User: The target is UPF0235 protein EPN97_10845, from Alphaproteobacteria.

Target sequence: MPFKIHKQGVTVNVRLTPGARHDGIAGVVDAGDGKKALKISVRSPPEDGKANKELLALLAQEWGLPKSAFSLLSGDTNRQKVVLVAGDGQALFAQLAAWSASLD

Starting minibinder sequence: MLEEVKRLLEAVQDFATAFYEFIDSEMRPISRRLRELRSKGEPSEEDRREIRFLKAELRFLAAIMTAFAVVMSAIERTLERMIEELERQ

Folding the sequences together gives this model.
């Protein structure tokens, strides 16, 4: 799974495609070295953190969580990102695990 | 004592992750079958019964993860408090 329990909540590995024709979560992909990531596309361009902001908003809406709970732990400009979802790590992991079972 | 508590916290987190991954793997074929049945046009009576059953199974598995998460969260918070106290000494 692309999720890991963190002291402050859950981390989510993301492979982001900015400037896409469609916004969306394409599923779970291999990110190398046995790691998994959510493959996510956003329409926003990568400049000025626009794609990052759209990414966080998309996830917040998808999971029904407040946007304020989301932040980037990895601030790099590359397509591989780590998102922190602040909250109870066990409860969040259980929620996201159940949600990910609906992906194919 | 500090290192022992840290090791226990890691073990609790690893166990919880493995449990969620197992339940997720059990839910996936159920979710897939449910989507197949819902993609049909007009469901038969047998299809409607199966849909109800699959939804009940998914609710049960989700409830198990939720209940487990409550317990693991309580254990985790206790261990985290112990670590913070020991680090102050």
């Amino acid at each position: 799974m692309p999720f890991k329990i963190h002291k402050q909540g859950v981390t989510v590995n993301v492979r982001l495609t900015p400037g896409a024709r469609h916004d969306g979560i394409a599923g779970v992909v291999d990110a190398g070295d046995g790691k998994k990531a959510l493959k996510i596309s956003v329409r926003s361009p990568p400049e000025d953190g626009k794609a990052n902001k759209e990414l966080l908003a998309l996830l917040a809406q998808e999971w029904g969580l407040p946007k304020s709970a989301f932040s980037l732990l990895s601030g790099d400009t590359n397509r591989q990102k780590v998102v922190l979802v602040a909250g109870d790590g066990q409860a969040l992991f259980a929620q996201l695990a159940a949600w990910s079972a609906s992906l194919d | 004592m500090l290192e022992e508590v840290k090791r226990l916290l890691e073990a609790v987190q690893d166990f919880a992750t493995a449990f969620y991954e197992f339940i997720d793997s059990e839910m996936r074929p159920i979710s897939r079958r449910l989507r197949e049945l819902r993609s049909k046009g007009e469901p038969s009576e047998e299809d409607r019964r199966e849909i109800r059953f699959l939804k009940a199974e998914l609710r049960f598995l989700a409830a198990i993860m939720t209940a487990f998460a409550v317990v693991m969260s309580a254990i985790e918070r206790t261990l985290e408090r112990m670590i913070e106290e020991l680090e102050r000494q």

The structures and binding effects discussed here are all computed rather than measured.

What does Met72→Lys do in the binder?

Advisor: It is computed to be strongly unfavorable. Met72, on the binder's second helix, rests against the target's Gln90, and with lysine there the complex cannot be modelled with confidence. Lysine is similarly long and flexible but ends in a charge, which may be costly where the nonpolar methionine fits.

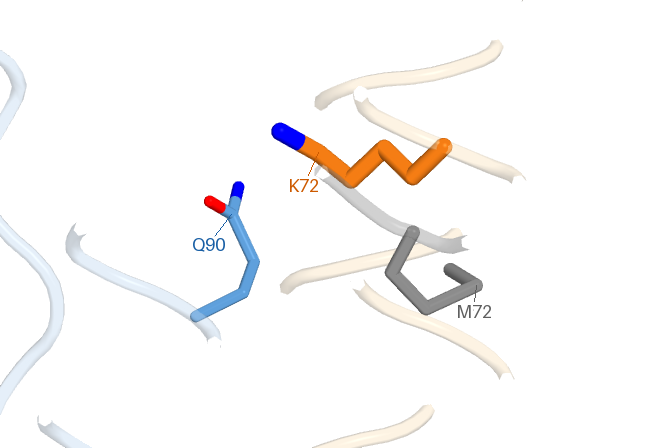
Met72→Lys beside the target's Gln90, with the old side chain in gray, the new one in orange and the target in blue. Dashes in these pictures mark polar contacts in a single prediction; the description keeps to bonds found in a majority of the models.

User: And Met72→Leu, which keeps the position nonpolar?

Advisor: This mutant is also computed to be highly unfavorable, and it has no reliable binding arrangement. Hydrophobicity alone therefore seems insufficient. Leucine is shorter and branched, so the contact with Gln90 may need methionine's combination of reach, slenderness and neutrality. The starting design remains the parent.

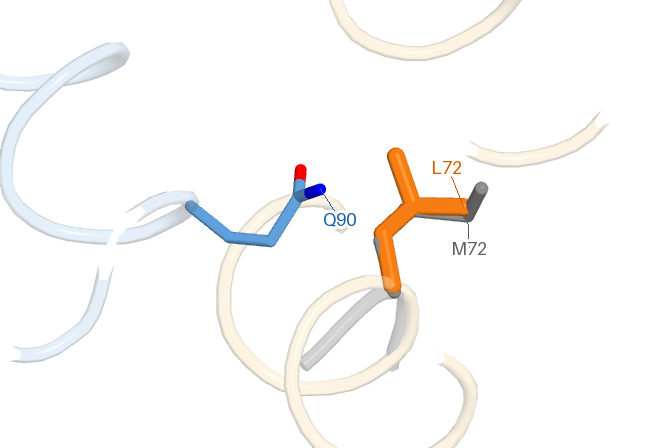
Met72→Leu near the target's Gln90, with the mutant overlaid on the earlier pose.

User: What about Gln13→Leu together with Tyr20→Lys?

Advisor: The pair is computed to be very unfavorable. Both positions lie on the binder's first helix. Gln13 only grazes the target's Ile5, whereas Tyr20 hydrogen bonds to Gln90 and lies against Phe93 and Ala94. The mutant's placement is uncertain. Losing the tyrosine is the likelier cause, but this mutant cannot separate the changes.

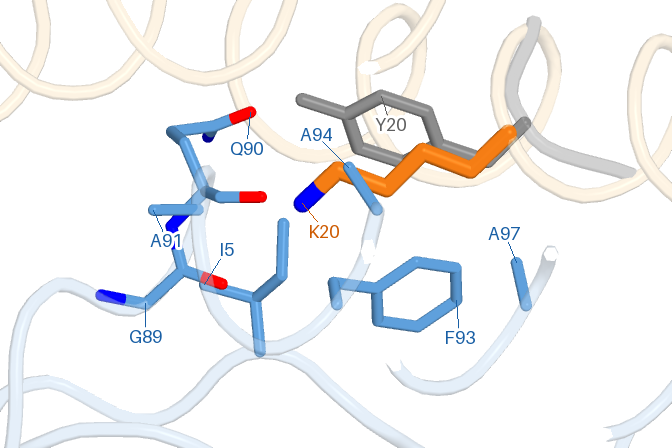
Tyr20→Lys overlaid on the earlier pose, near target residues including Gln90, Phe93 and Ala94.

User: Suppose the same positions take Gln13→His and Tyr20→Thr.

Advisor: That combination is computed to be strongly unfavorable too, with no dependable model of the complex. Threonine keeps a hydroxyl, but holds it close to the backbone, probably too far from Gln90, and has no ring to cover Phe93 and Ala94. The histidine's share of the effect is unknown.

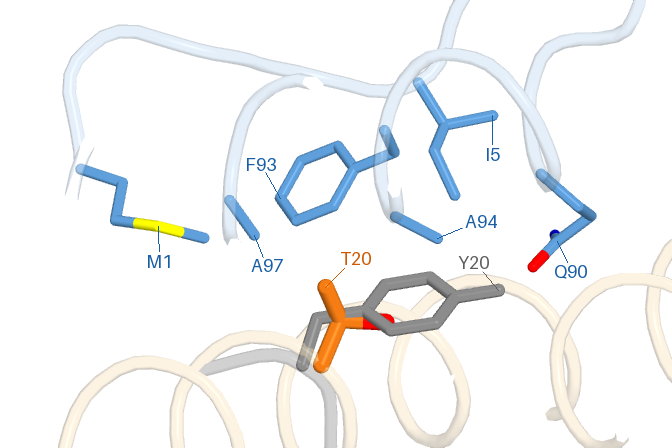
Tyr20→Thr superimposed on the earlier pose, with the target's Gln90, Phe93 and Ala94 among the residues drawn.

User: How does Tyr20→Leu fare on its own?

Advisor: Even alone, it is computed to be highly unfavorable. Leucine could offer nonpolar surface to Phe93 and Ala94, but it cannot hydrogen bond to Gln90, and no convincing bound structure emerges. Replacing the tyrosine is thus enough for a large predicted loss, which suggests that this site wants a broad ring with a polar tip.

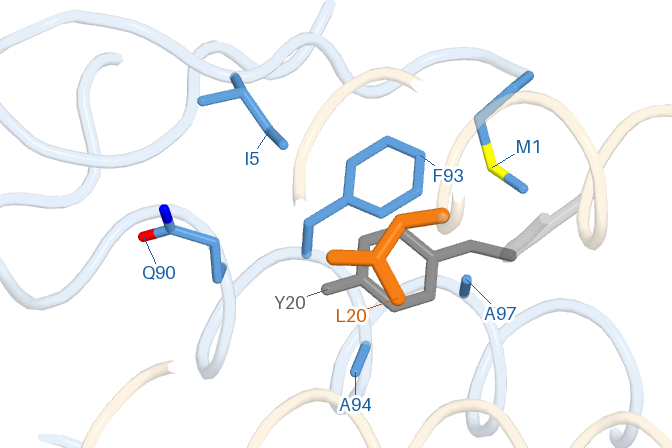
Tyr20→Leu and nearby target residues, including Gln90, Phe93 and Ala94.

User: What happens with Ala16→Ser?

Advisor: This change is computed to be favorable. Ala16, one turn from Tyr20 on the first helix, only brushes the target's Ile5 and Gln90. Serine adds a hydroxyl that hydrogen bonds to Gln90. The gain plausibly comes from giving that glutamine another partner while adding very little bulk. The Ser16 mutant becomes the parent.

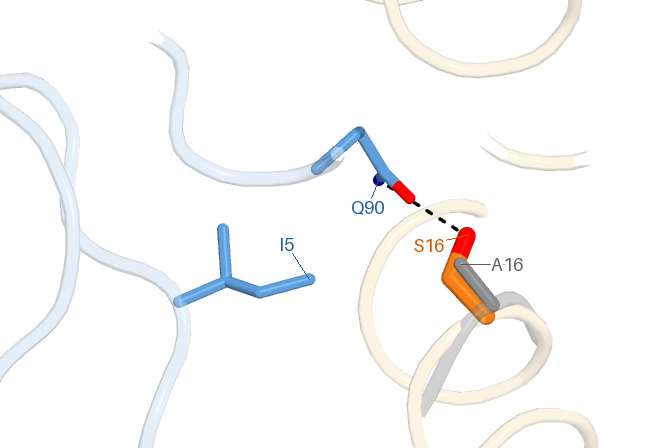
Ala16→Ser with the target's Ile5 and Gln90.

User: On that parent, what is the effect of Ala69→Ile?

Advisor: The effect is computed to be strongly unfavorable. Ala69, on the second helix, sets its methyl group against the target's Gln90. With isoleucine, the binder has no trustworthy position on the target. The helix probably passes too close here to admit a larger, branched side chain.

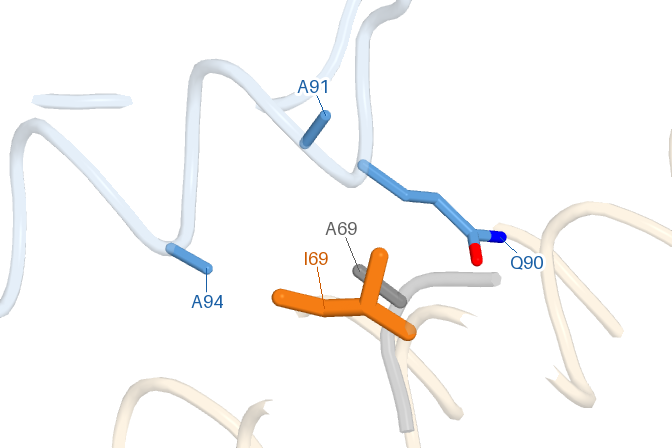
Ala69→Ile beside the target's Gln90, Ala91 and Ala94.

User: And Arg35→Thr?

Advisor: Threonine there is computed to be very unfavorable. Arg35 extends from the first helix to the end of the target chain, hydrogen bonding to the backbone of Ser102 and lying against Asp104. The mutant cannot be placed reliably. Threonine is probably too short to span that gap, and it lacks the positive charge that suits an acidic neighbor.

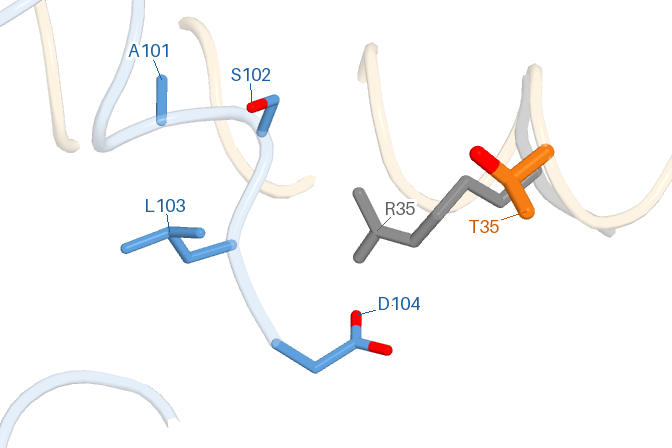
Arg35→Thr laid over the earlier pose, near target residues Ala101 through Asp104.

User: What comes of Thr17→Val combined with Ser31→Ala?

Advisor: Together they are computed to be favorable. Both are on the first helix. Thr17 touches the target's Phe93, while valine, with a methyl in place of the hydroxyl, contacts Ile5 as well and seems a natural match for this nonpolar patch. Position 31 only skims Ala101 and Ser102 before and after, though alanine generally stabilizes helices better than serine. Neither change can be credited individually, and both pass into the new parent.

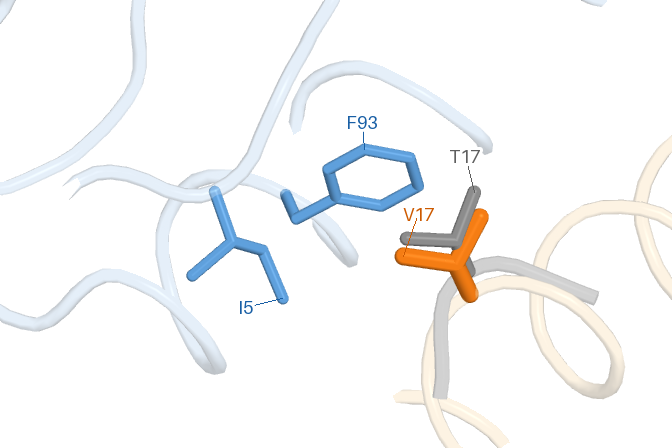
Thr17→Val with the target's Ile5 and Phe93.

User: What does Glu21→Trp do?

Advisor: It is computed to be unfavorable. Glu21, on the first helix, leans against the target's Met1, and tryptophan does the same without finding another partner. The contacts do not explain the decline, although much of the large ring may be left exposed to water. The parent keeps Glu21.

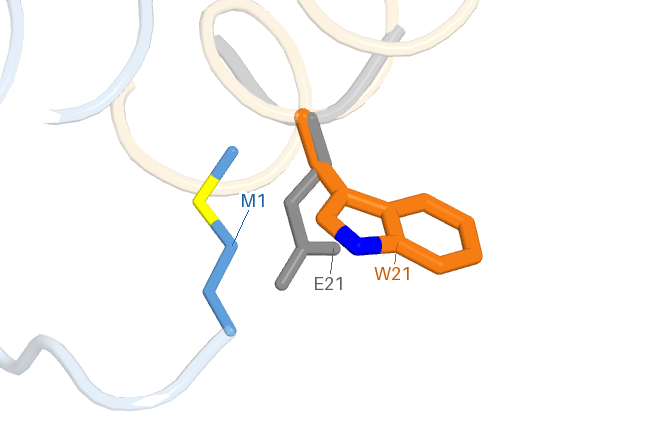
Glu21→Trp next to the target's Met1.

User: How about Asp24→Glu?

Advisor: This mutant is computed to be strongly favorable, and it becomes the parent. Asp24, on the first helix, contacts the target's Met1 and Ala101 and hydrogen bonds to Ser100 and to the backbone of Ala101. Glutamate keeps these interactions except the backbone bond, so the contacts alone do not account for the gain. Its extra methylene may let the carboxylate meet Ser100 with less strain.

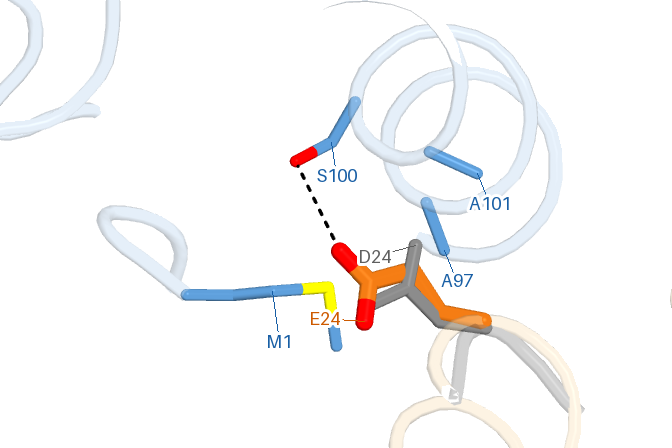
Asp24→Glu among the target's Met1, Ala97, Ser100 and Ala101.

User: What about Gln13→Arg?

Advisor: The change is computed to be essentially neutral. In the current parent, Gln13 rests on the target's Ile5, and arginine does likewise. Either side chain can presumably lay its hydrocarbon stem on the isoleucine and leave its polar end in water. Gln13 stays.

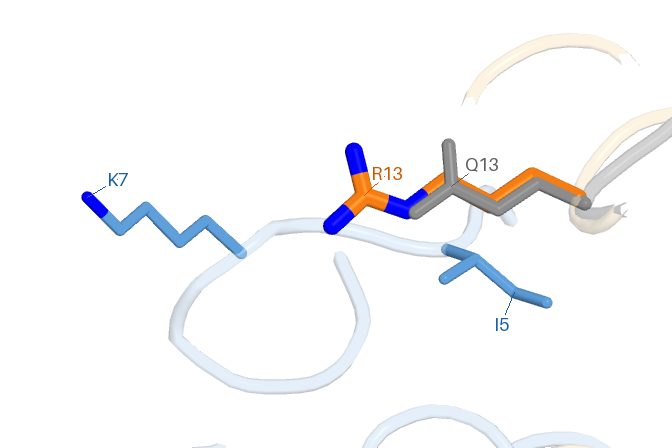
Gln13→Arg near the target's Ile5 and Lys7.

User: And Ala69→Lys?

Advisor: Lysine at 69 is computed to be highly unfavorable. It touches the target's Ala91 and Ala94 in addition to Gln90, but the rest of the interface shifts. The binder's Tyr20 gains packing with Gln90, its Glu24 gains contact with Ala97, and its Met65 trades Ala97 for Ala94. Meanwhile, Glu24 loses its hydrogen bond to Ser100, and the binder's Arg77 loses its salt bridge to the target's Asp88.

As with isoleucine, crowding is a plausible cause. Making room for the larger residue appears to cost polar interactions that the added packing cannot replace.

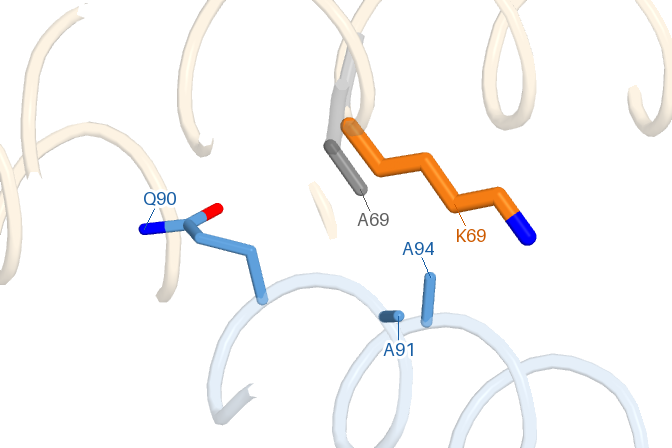
Ala69→Lys with the target's Gln90, Ala91 and Ala94.

User: What is the result of Glu24→Lys?

Advisor: Reversing the charge is computed to be strongly unfavorable, and it leaves the bound arrangement in doubt. Glu24 lies against Met1 and Ala101 and can accept a hydrogen bond from Ser100. Lysine has a stem for packing, but its amino group is a donor. Since aspartate and glutamate both bond to Ser100, the site seems to prefer a carboxylate, best presented at glutamate's length.

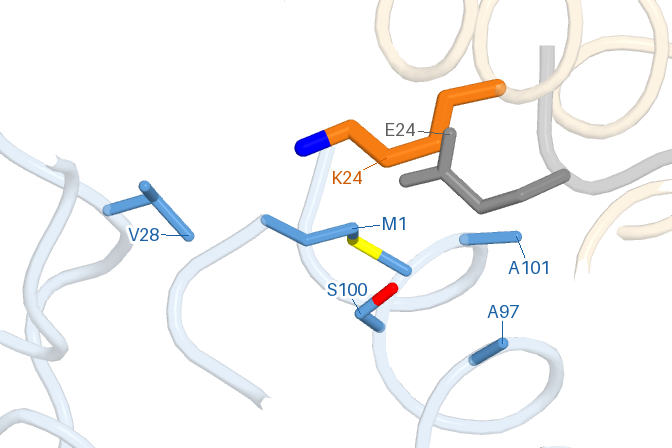
Glu24→Lys near target residues including Met1, Ser100 and Ala101.

User: How does Ala69→Asp compare with the parent?

Advisor: It is computed to be much less favorable, and the complex cannot be modelled convincingly. Aspartate puts extra bulk and a charge where alanine meets Gln90, not far from the target's acidic Asp88. Nonpolar, positive and negative replacements all fare poorly in the predictions, so size is the simplest shared explanation.

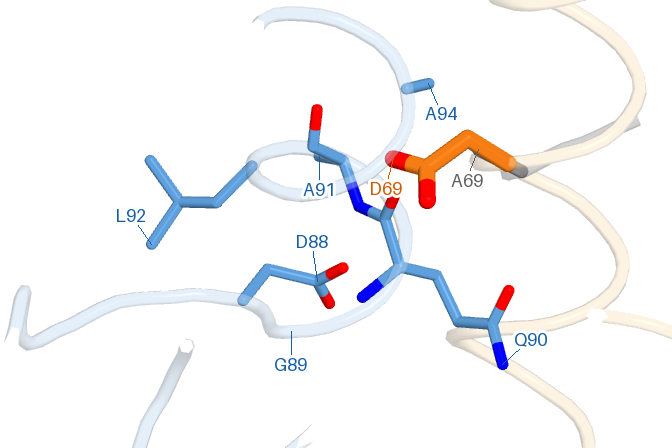
Ala69→Asp overlaid on the earlier pose, near target residues including Asp88, Gln90 and Ala91.

User: What does Ser16→Met do?

Advisor: Methionine here is computed to be very unfavorable, with no well-defined placement on the target. It removes the hydroxyl that bonds to Gln90 and introduces a much longer side chain. Alanine also lacks that hydroxyl yet supports a modelled complex, so crowding near Ile5 and Gln90 probably adds to the loss.

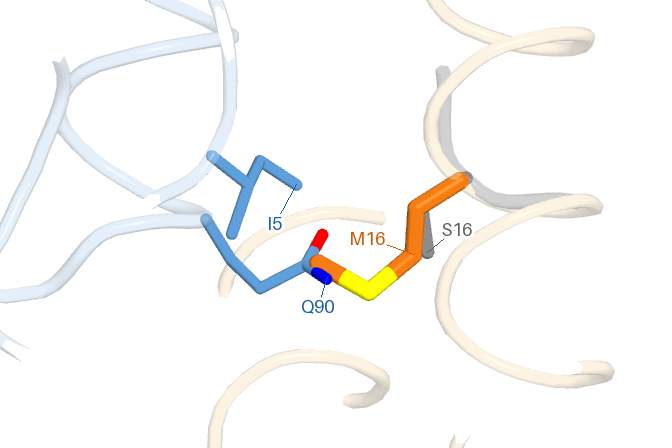
Ser16→Met superimposed on the earlier pose, beside the target's Ile5 and Gln90.

User: And Tyr20→Leu, this time in the current parent?

Advisor: Once more it is computed to be strongly unfavorable. Tyr20 still hydrogen bonds to Gln90 and covers Phe93 and Ala94 in this parent, and the leucine mutant again yields no credible complex. The changes gathered elsewhere, including Ser16's own bond to Gln90, apparently cannot stand in for the tyrosine.

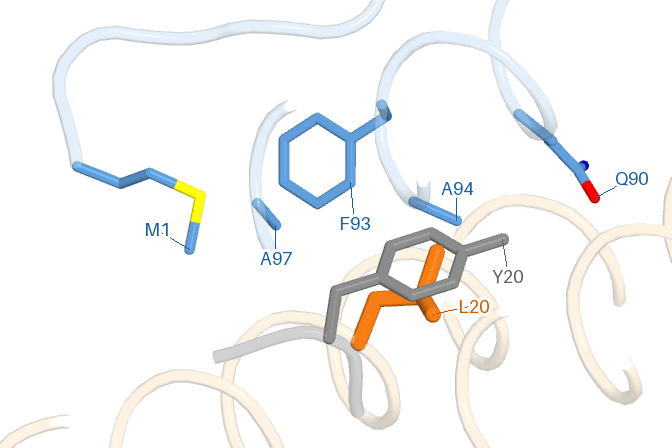
Tyr20→Leu with surrounding target residues, including Gln90, Phe93 and Ala94.

User: Which design is best overall, and what does this target want from a binder?

Advisor: The best design carries Ala16→Ser, Thr17→Val, Asp24→Glu and Ser31→Ala. It is computed to be far more favorable than the starting design, and its interface is modelled with confidence.

Final sequence: MLEEVKRLLEAVQDFSVAFYEFIESEMRPIARRLRELRSKGEPSEEDRREIRFLKAELRFLAAIMTAFAVVMSAIERTLERMIEELERQ

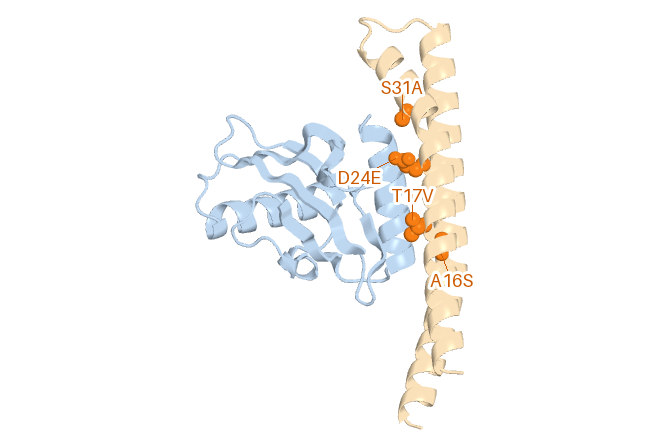
The whole final complex, with the target in pale blue, the binder in pale orange and the side chains that differ from the start as orange spheres.

The predictions favor a close fit around the target's Gln90. The binder's Ser16, Tyr20 and Glu76 hydrogen bond to it, while Ala69, Met72 and Ser73 enclose it. Position 16 does best small and polar, 20 as a tyrosine that also covers Phe93 and Ala94, 69 as a compact alanine, and 72 as a slender, uncharged methionine.

Farther along the target's helix, the predictions favor glutamate at binder position 24, facing Ser100, and a long, positive arginine at 35, reaching Ser102 and Asp104. Valine at 17 suits Ile5 and Phe93, though its predicted benefit is seen only together with Ala31. Position 13 accepts glutamine or arginine. The binder's Met27 and Met65 cover the target's alanine-rich stretch, and its Ser73 and Arg77 engage Asp88, but no mutant tests these positions or Glu76.

The changes to avoid, according to the predictions, are added bulk at 16 or 69, tryptophan at 21, a positive charge at 24, a short side chain at 35, leucine or lysine at 72, and loss of the tyrosine at 20.